Side-chain replacements in a minibinder against an Ancylobacter invasion associated locus B family protein

The starting design, a 63-residue minibinder, lay with its second strand paired to a strand of the target, an invasion associated locus B family protein from Ancylobacter.

Target sequence: MPRFARRPAHALLGLGLLGLCTAAAQARVEEGWYVATRGEAVHLVLGVPDTDETSLDISCRPGSGTLDLRSFIGSSGLTPGEAAQIGFEGMRVRAAFPGKAVANAASGRVDVEGHGPLALFERVARSGRPFSLVVEGARHIISPAGLAEPYATFAKACAKG

Starting design: NEEDEADMGLKGYQLVEEADTLEEAERIAEEWFDADFRVKILKRKDGKYNVFARERKGSRRRQ

Predicted starting complex, target first:
Amino acid sequence: MPRFARRPAHALLGLGLLGLCTAAAQARVEEGWYVATRGEAVHLVLGVPDTDETSLDISCRPGSGTLDLRSFIGSSGLTPGEAAQIGFEGMRVRAAFPGKAVANAASGRVDVEGHGPLALFERVARSGRPFSLVVEGARHIISPAGLAEPYATFAKACAKG
Amino acid sequence: NEEDEADMGLKGYQLVEEADTLEEAERIAEEWFDADFRVKILKRKDGKYNVFARERKGSRRRQ
């Protein structure tokens, strides 16, 4: 079991309390689900907060009920502009969001974008079981832990009025 | 190589297994996932598969 507080030695007398507060508040930086607003769109993101490490970005204009998805897990064998899809595969869930391969200018690799209805992703989000993010040549296994609350927030904003 | 791994979001991941088929790769990946690792499978140009794992820092929040 890792200990969270490998902080530099702190003064036991005057500032030991500060070290305890810091250690108690220290959260692990881990891939997780969170909601963000960017411009007029609401986003449901799978990534490591406070970093550029993102695996999936799902955006929705509020009230539209329609998703634009971008996978950042790369691919194998795709050329930018080529038809492609973002899939989600789990025990009793299989969903696909058609779209296209897109160049990732920062990495020089090929990612995939997809488009489709909120209702299709809701089946994935509410399955309660692990599922894979799937694109041609790449898969990322995802825990549903921590998804329910951000998804509820996202879906409430995204749902057709 | 390392540049390709970083480009595919493999920062901090290590190649833990190679597999000849997707079914085998998925089975290996499930074992690592069940052991609380983050797991990705990438298809190689030769048609085989690489299973990558990164230790998940998923200890419970410390209070």

Binder residues 39 to 43 ran along target Gly137 to Ile141. The binder's second helix rested alongside, its first helix reached target Arg109, and several of its basic residues faced target Glu30, Glu31 and Glu53. Every structure, gain, loss and neutral result described here was computed rather than measured.

The first design changed binder Asp7, which lay against target Arg109, to Ala, and binder Lys40, which rested on target His140, to Gln. It was predicted to bind far better and became the current lead. The pose shifted, Ala7 made no lasting contact, and Gln40 added a hydrogen bond to His140. This comparison alone could not apportion the gain.

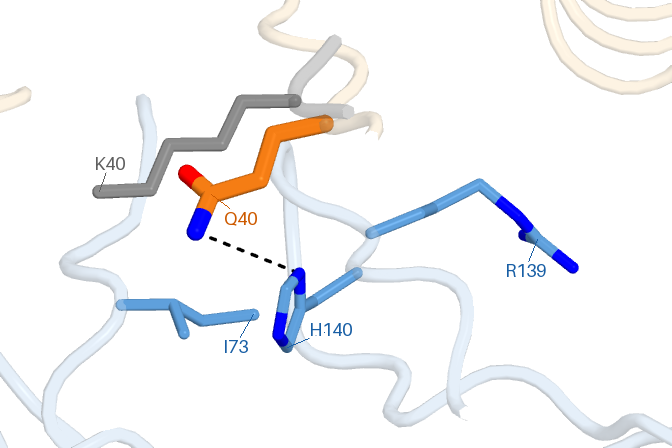
Lys40 (gray, overlaid on the new pose) to Gln (orange), with target Ile73, Arg139 and His140 (blue). Throughout, dashed lines are the polar contacts of just the one model drawn; the text goes by what most predictions agree on, which may be fewer bonds.

Binder Ala29, which grazed target Ile141, was next changed to Met, and Gln40, hydrogen bonded to target His140, to Glu. Predicted affinity was much lower, and no reliable pose emerged. Crowding by methionine or the new negative charge could have been responsible.

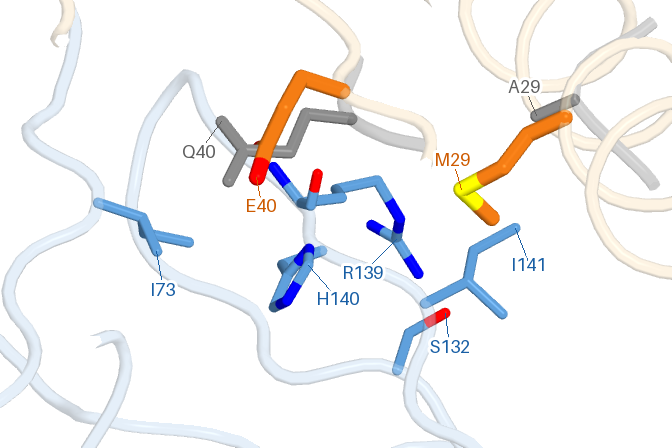
Ala29 to Met and Gln40 to Glu, overlaid on the earlier pose near target His140 and Ile141.

Leu15 to Val was paired with Val39 to Thr. Binder Leu15 had no steady target contact, whereas Val39 met target Ile141 through both backbone and side chain. The pair was predicted to bind worse. Thr39 kept a backbone hydrogen bond to target His140 but lost the Ile141 contacts, suggesting that a hydroxyl suited this nonpolar spot poorly.

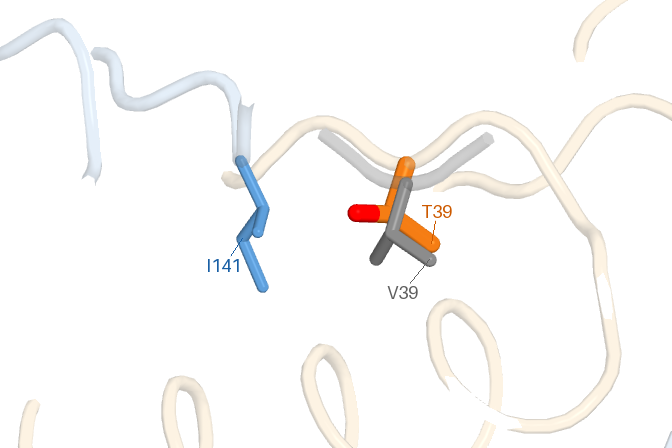
Val39 to Thr beside target Ile141.

Another design combined Ile41 to Tyr with Lys57 to Leu. Binder Ile41 had paired with and leaned on target Arg139, while the Lys57 backbone bonded to target Glu30. The calculation strongly disfavored it and could not place the binder with confidence. Tyrosine may have been too bulky for the paired strands, although its effect was not isolated.

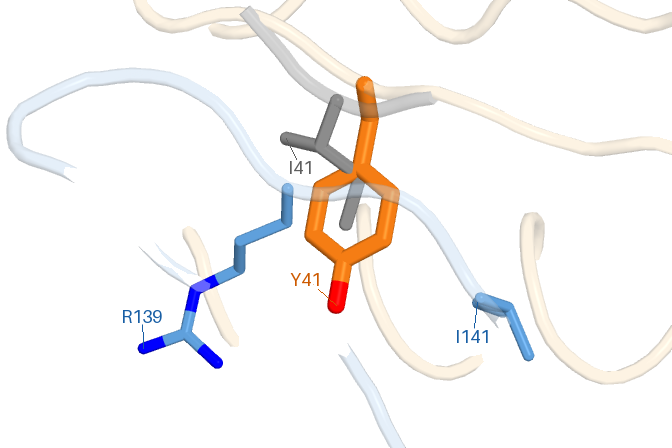
Ile41 to Tyr near target Arg139 and Ile141.

Binder Phe33, whose ring covered target Pro130, Ile141, Ile142 and Ser143, was changed to Ser. This was predicted to destabilize the complex greatly. No dependable pose remained, probably because a small polar side chain could not replace the ring's broad hydrophobic contact.

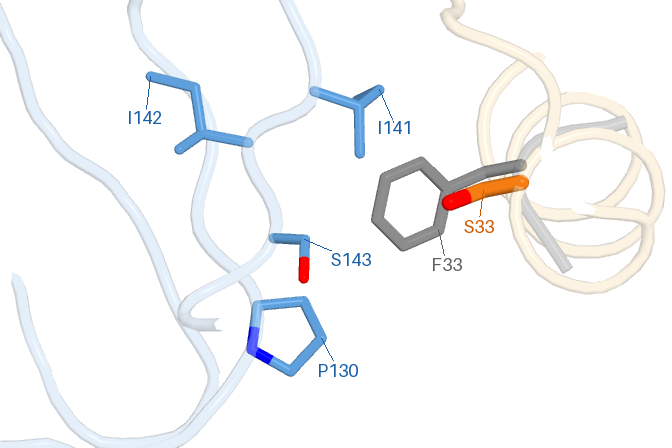
Phe33 to Ser with target Pro130 and Ile141 to Ser143.

Phe33 to Met, at the same patch, was then combined with Lys43 to Asn. The backbone of binder Lys43 had bonded to target Ser76 and Gly137. Predicted binding was far worse, and the pose was uncertain. Flexible methionine may have substituted poorly for a flat ring, though Asn43 could also have contributed.

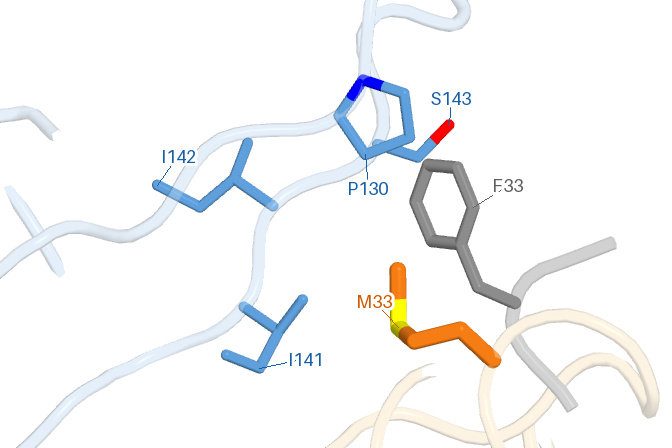
Phe33 to Met with target Pro130 and Ile141 to Ser143.

Binder Leu42, which touched target Ala138, was changed to Pro, and Glu55, which had no regular partner, to His. Predicted affinity fell sharply, with no trustworthy pose. Proline lacks an amide hydrogen and restricts the backbone, so it plausibly distorted the pairing strand.

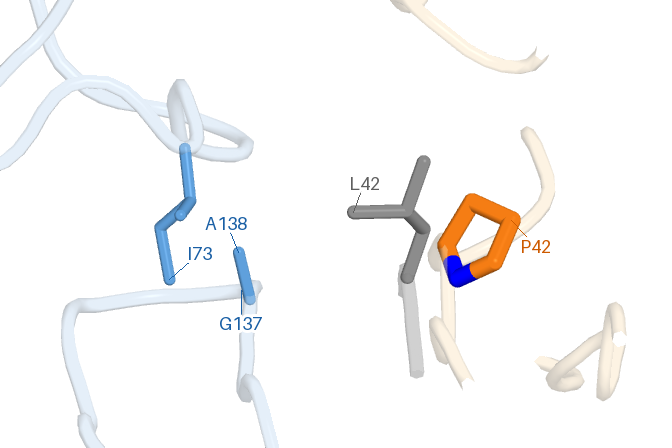
Leu42 to Pro, overlaid on the earlier pose near target Ile73, Gly137 and Ala138.

Binder Gly9, a loop residue whose backbone bonded to target Arg109, was changed to Asn. The calculation favored this design, making it the current lead. In a shifted pose, Asn9 bonded to the backbones of target Phe72 and Ile73 and lay against Ile73 and Arg109. Binder Ala7 gained a backbone bond with target Ser75, and Met8 reached target Ala138. This wider footprint apparently outweighed the loss of the bond from binder Val39 to target His140.

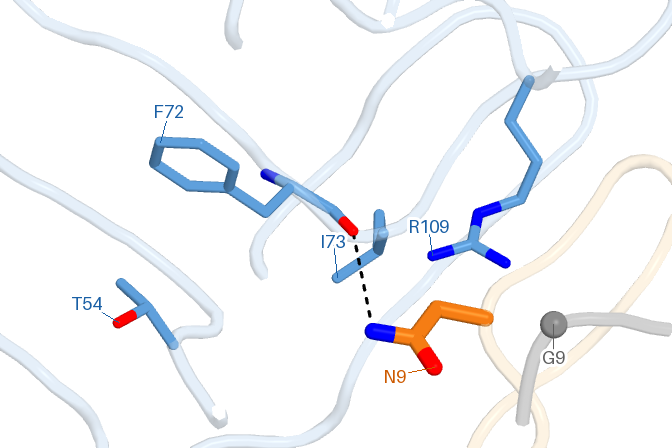
Gly9 to Asn among target Thr54, Phe72, Ile73 and Arg109.

Ala7 to Pro and Phe33 to Asp altered the binder residues contacting target Ser75 and the Pro130 patch, respectively. The design was predicted to bind much worse and had no well-defined pose. A charge on the hydrophobic patch was probably costly, and proline may have disturbed the first helix.

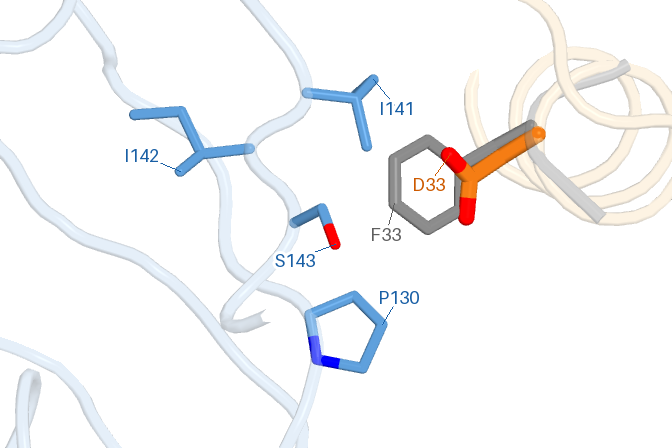
Phe33 to Asp, overlaid on the earlier pose near target Pro130 and Ile141 to Ser143.

Binder Gln40, by now simply resting on target His140, was returned to Lys. Predicted affinity was higher, and this became the current lead. Lys40 kept the contact as the pose shifted. The backbones of binder Glu5 and Met8 gained bonds to target Arg109, while Asn9 let go of target Ile73. The benefit may have come from this repositioning.

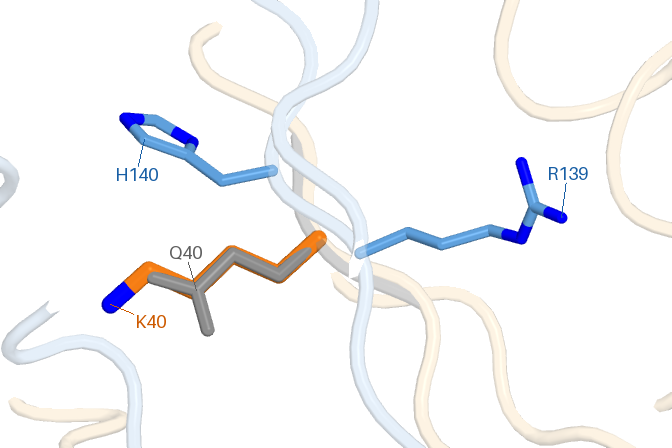
Gln40, overlaid on the new pose, to Lys beside target Arg139 and His140.

The binder's own Glu30, a helix residue without steady target contact, was changed to Gln. The calculation disfavored the replacement. Gln30 only brushed target Ile141, but the pose moved and binder Glu5 and Met8 lost their bonds to target Arg109, suggesting an indirect cost.

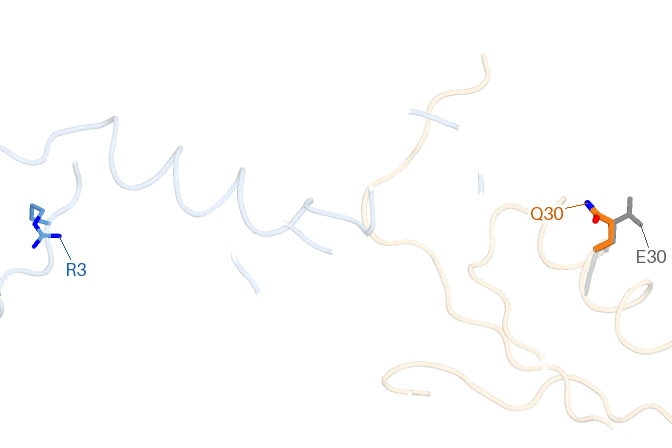
Binder Glu30 to Gln near target Arg3.

Binder Ala7, backbone bonded to target Ser75, was returned to Asp. Predicted affinity was far lower. The Ser75 bond survived, but binder Glu5 and Met8 again lost their bonds to target Arg109. Alanine may have suited this helix better than a carboxylate did, and it probably explained the first design's gain.

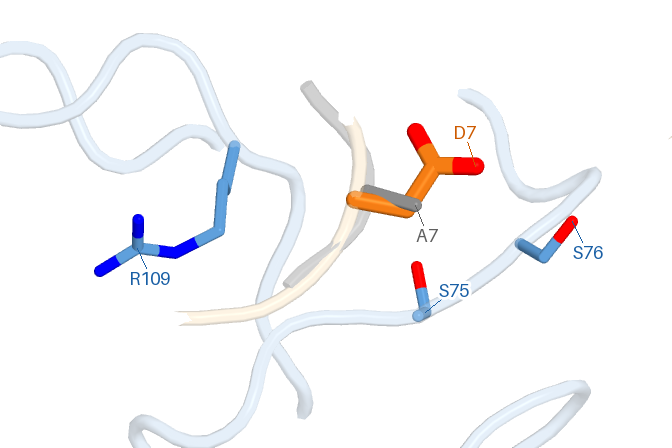
Ala7 to Asp with target Ser75, Ser76 and Arg109.

Binder Glu31, which had no lasting contact, was changed to Arg, and Arg56, which skimmed target Glu30, to Phe. Predicted affinity was essentially unchanged, and the current lead was kept. Phe56 settled against target Glu30 and binder Ile41 against target Ile141, while binder Lys57 lost its bond to target Glu30. These effects may have cancelled.

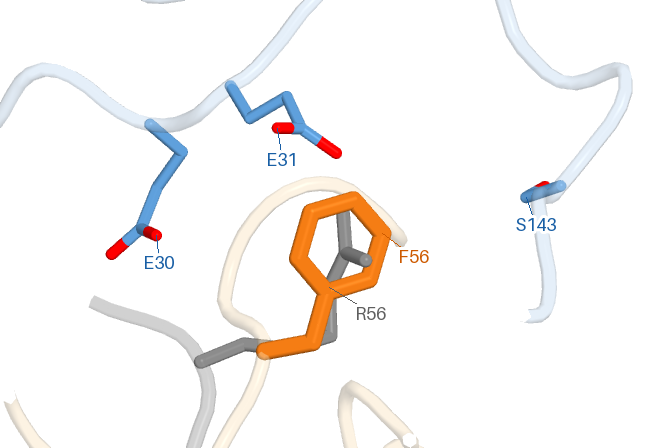
Arg56 to Phe near target Glu30, Glu31 and Ser143.

Glu30 to Asp and Arg62 to Ser changed two binder residues lacking steady target partners. The calculation was about neutral, and neither was retained. Asp30 and Ser62 made only glancing contact with target Ile141 and Gln26, respectively. Binder Arg56 took over Arg38's salt bridge to target Glu30, perhaps an even exchange.

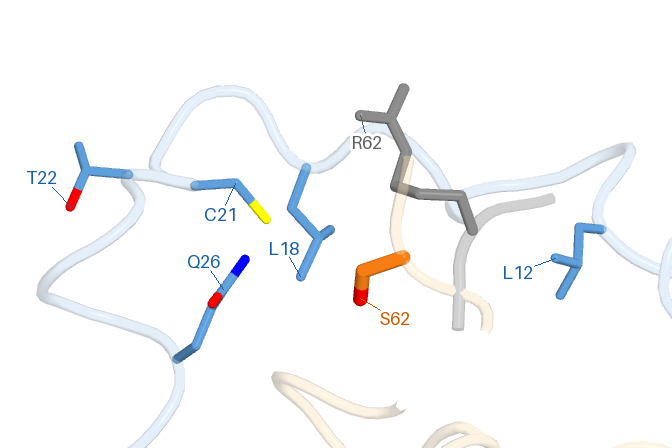
Arg62 to Ser near target Cys21, Thr22 and Gln26.

Binder Val39, seated on target Ile141, was changed to Trp, and Gln63, which had no fixed partner, to Ser. Together they were predicted to destabilize the complex severely, leaving no credible pose. The large indole probably could not fit where valine had.

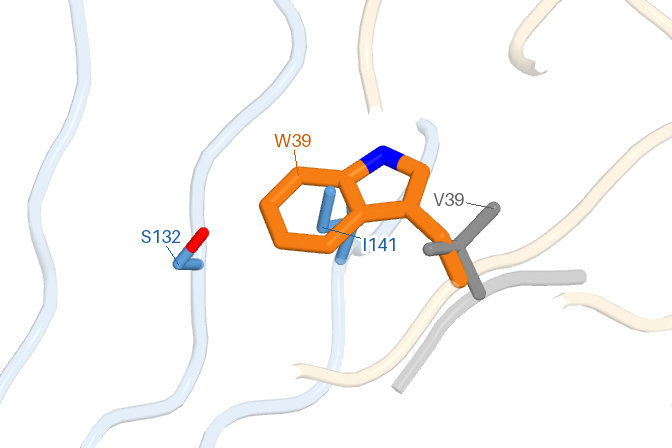
Val39 to Trp, overlaid on the earlier pose near target Ser132 and Ile141.

Binder Lys40, on target His140, was changed to Gln again, this time with the unengaged Arg62 changed to Ile. The design was predicted to bind worse. Gln40 bonded to His140 and binder Asn9 regained target Ile73, but backbone bonds to target Arg109 and Ser76 were lost. As Ile62 made no steady contact, the result likely reflected the preference for lysine seen earlier.

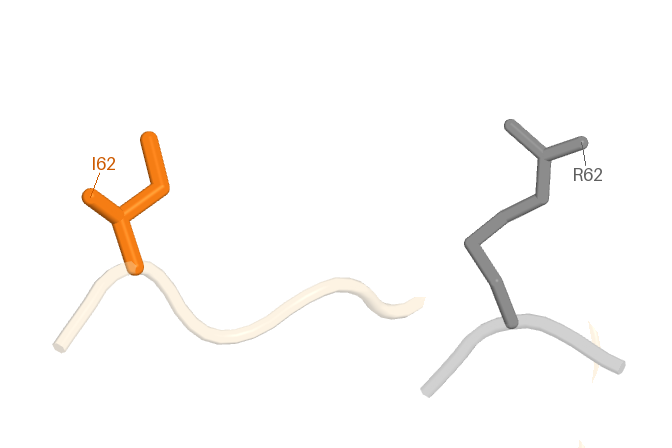
Arg62, overlaid on the new pose, to Ile, with no target residue close enough to draw.

Phe37 to Asn was combined with Arg38 to Asn. Binder Phe37 had no persistent contact, whereas Arg38 formed salt bridges with target Glu30, Glu31 and Glu53. The pair was predicted to stabilize the complex and became the current lead. The pose shifted, Asn38 hydrogen bonded to target Glu30, and Asn37 remained unengaged. These contacts did not explain the gain, and neither replacement was tested alone.

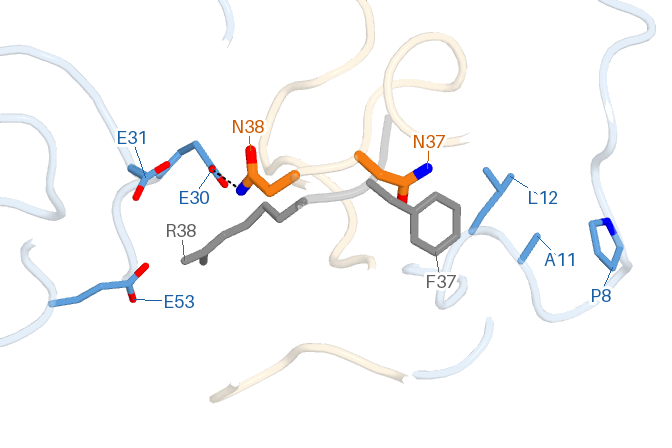
Phe37 to Asn and Arg38 to Asn near target Glu30, Glu31 and Glu53.

This design was the best overall and was predicted to bind far better than the start, with a confidently modelled interface. It carried Asp7 to Ala, Gly9 to Asn, Phe37 to Asn and Arg38 to Asn.

Final design: NEEDEAAMNLKGYQLVEEADTLEEAERIAEEWFDADNNVKILKRKDGKYNVFARERKGSRRRQ

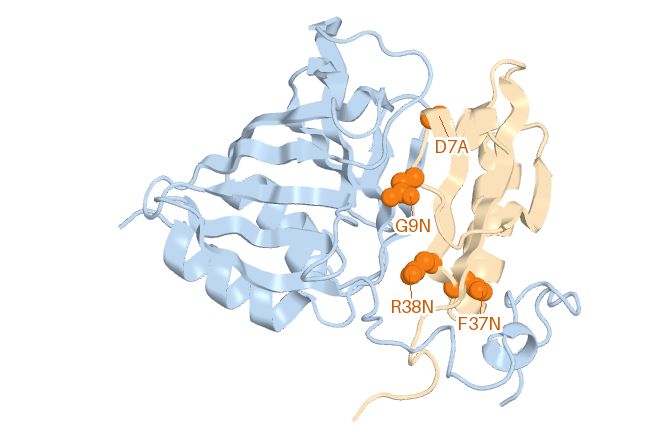
The final complex, with the target pale blue, the binder pale orange and side chains that differ from the start as orange spheres.

Against this target, the predictions favored a binder strand at positions 39 to 43 paired with target Gly137 to Ile141, flanked by aromatic Phe33 on the target patch of Pro130 and Ile141 to Ser143. The preferred strand had compact, branched hydrophobic residues at 39 and 41 and lysine at 40. Alanine at 7 and asparagine at 9 were favored near target Ser75 and Arg109, as was the neutral asparagine pair at 37 and 38, despite the target's acidic residues nearby. The calculation disfavored Ser33, Asp7 and Gln30 in the binder individually. On the weaker evidence of paired replacements, it also argued against methionine or aspartate at 33, threonine at 39, large aromatics at 39 or 41, and proline within the pairing strand.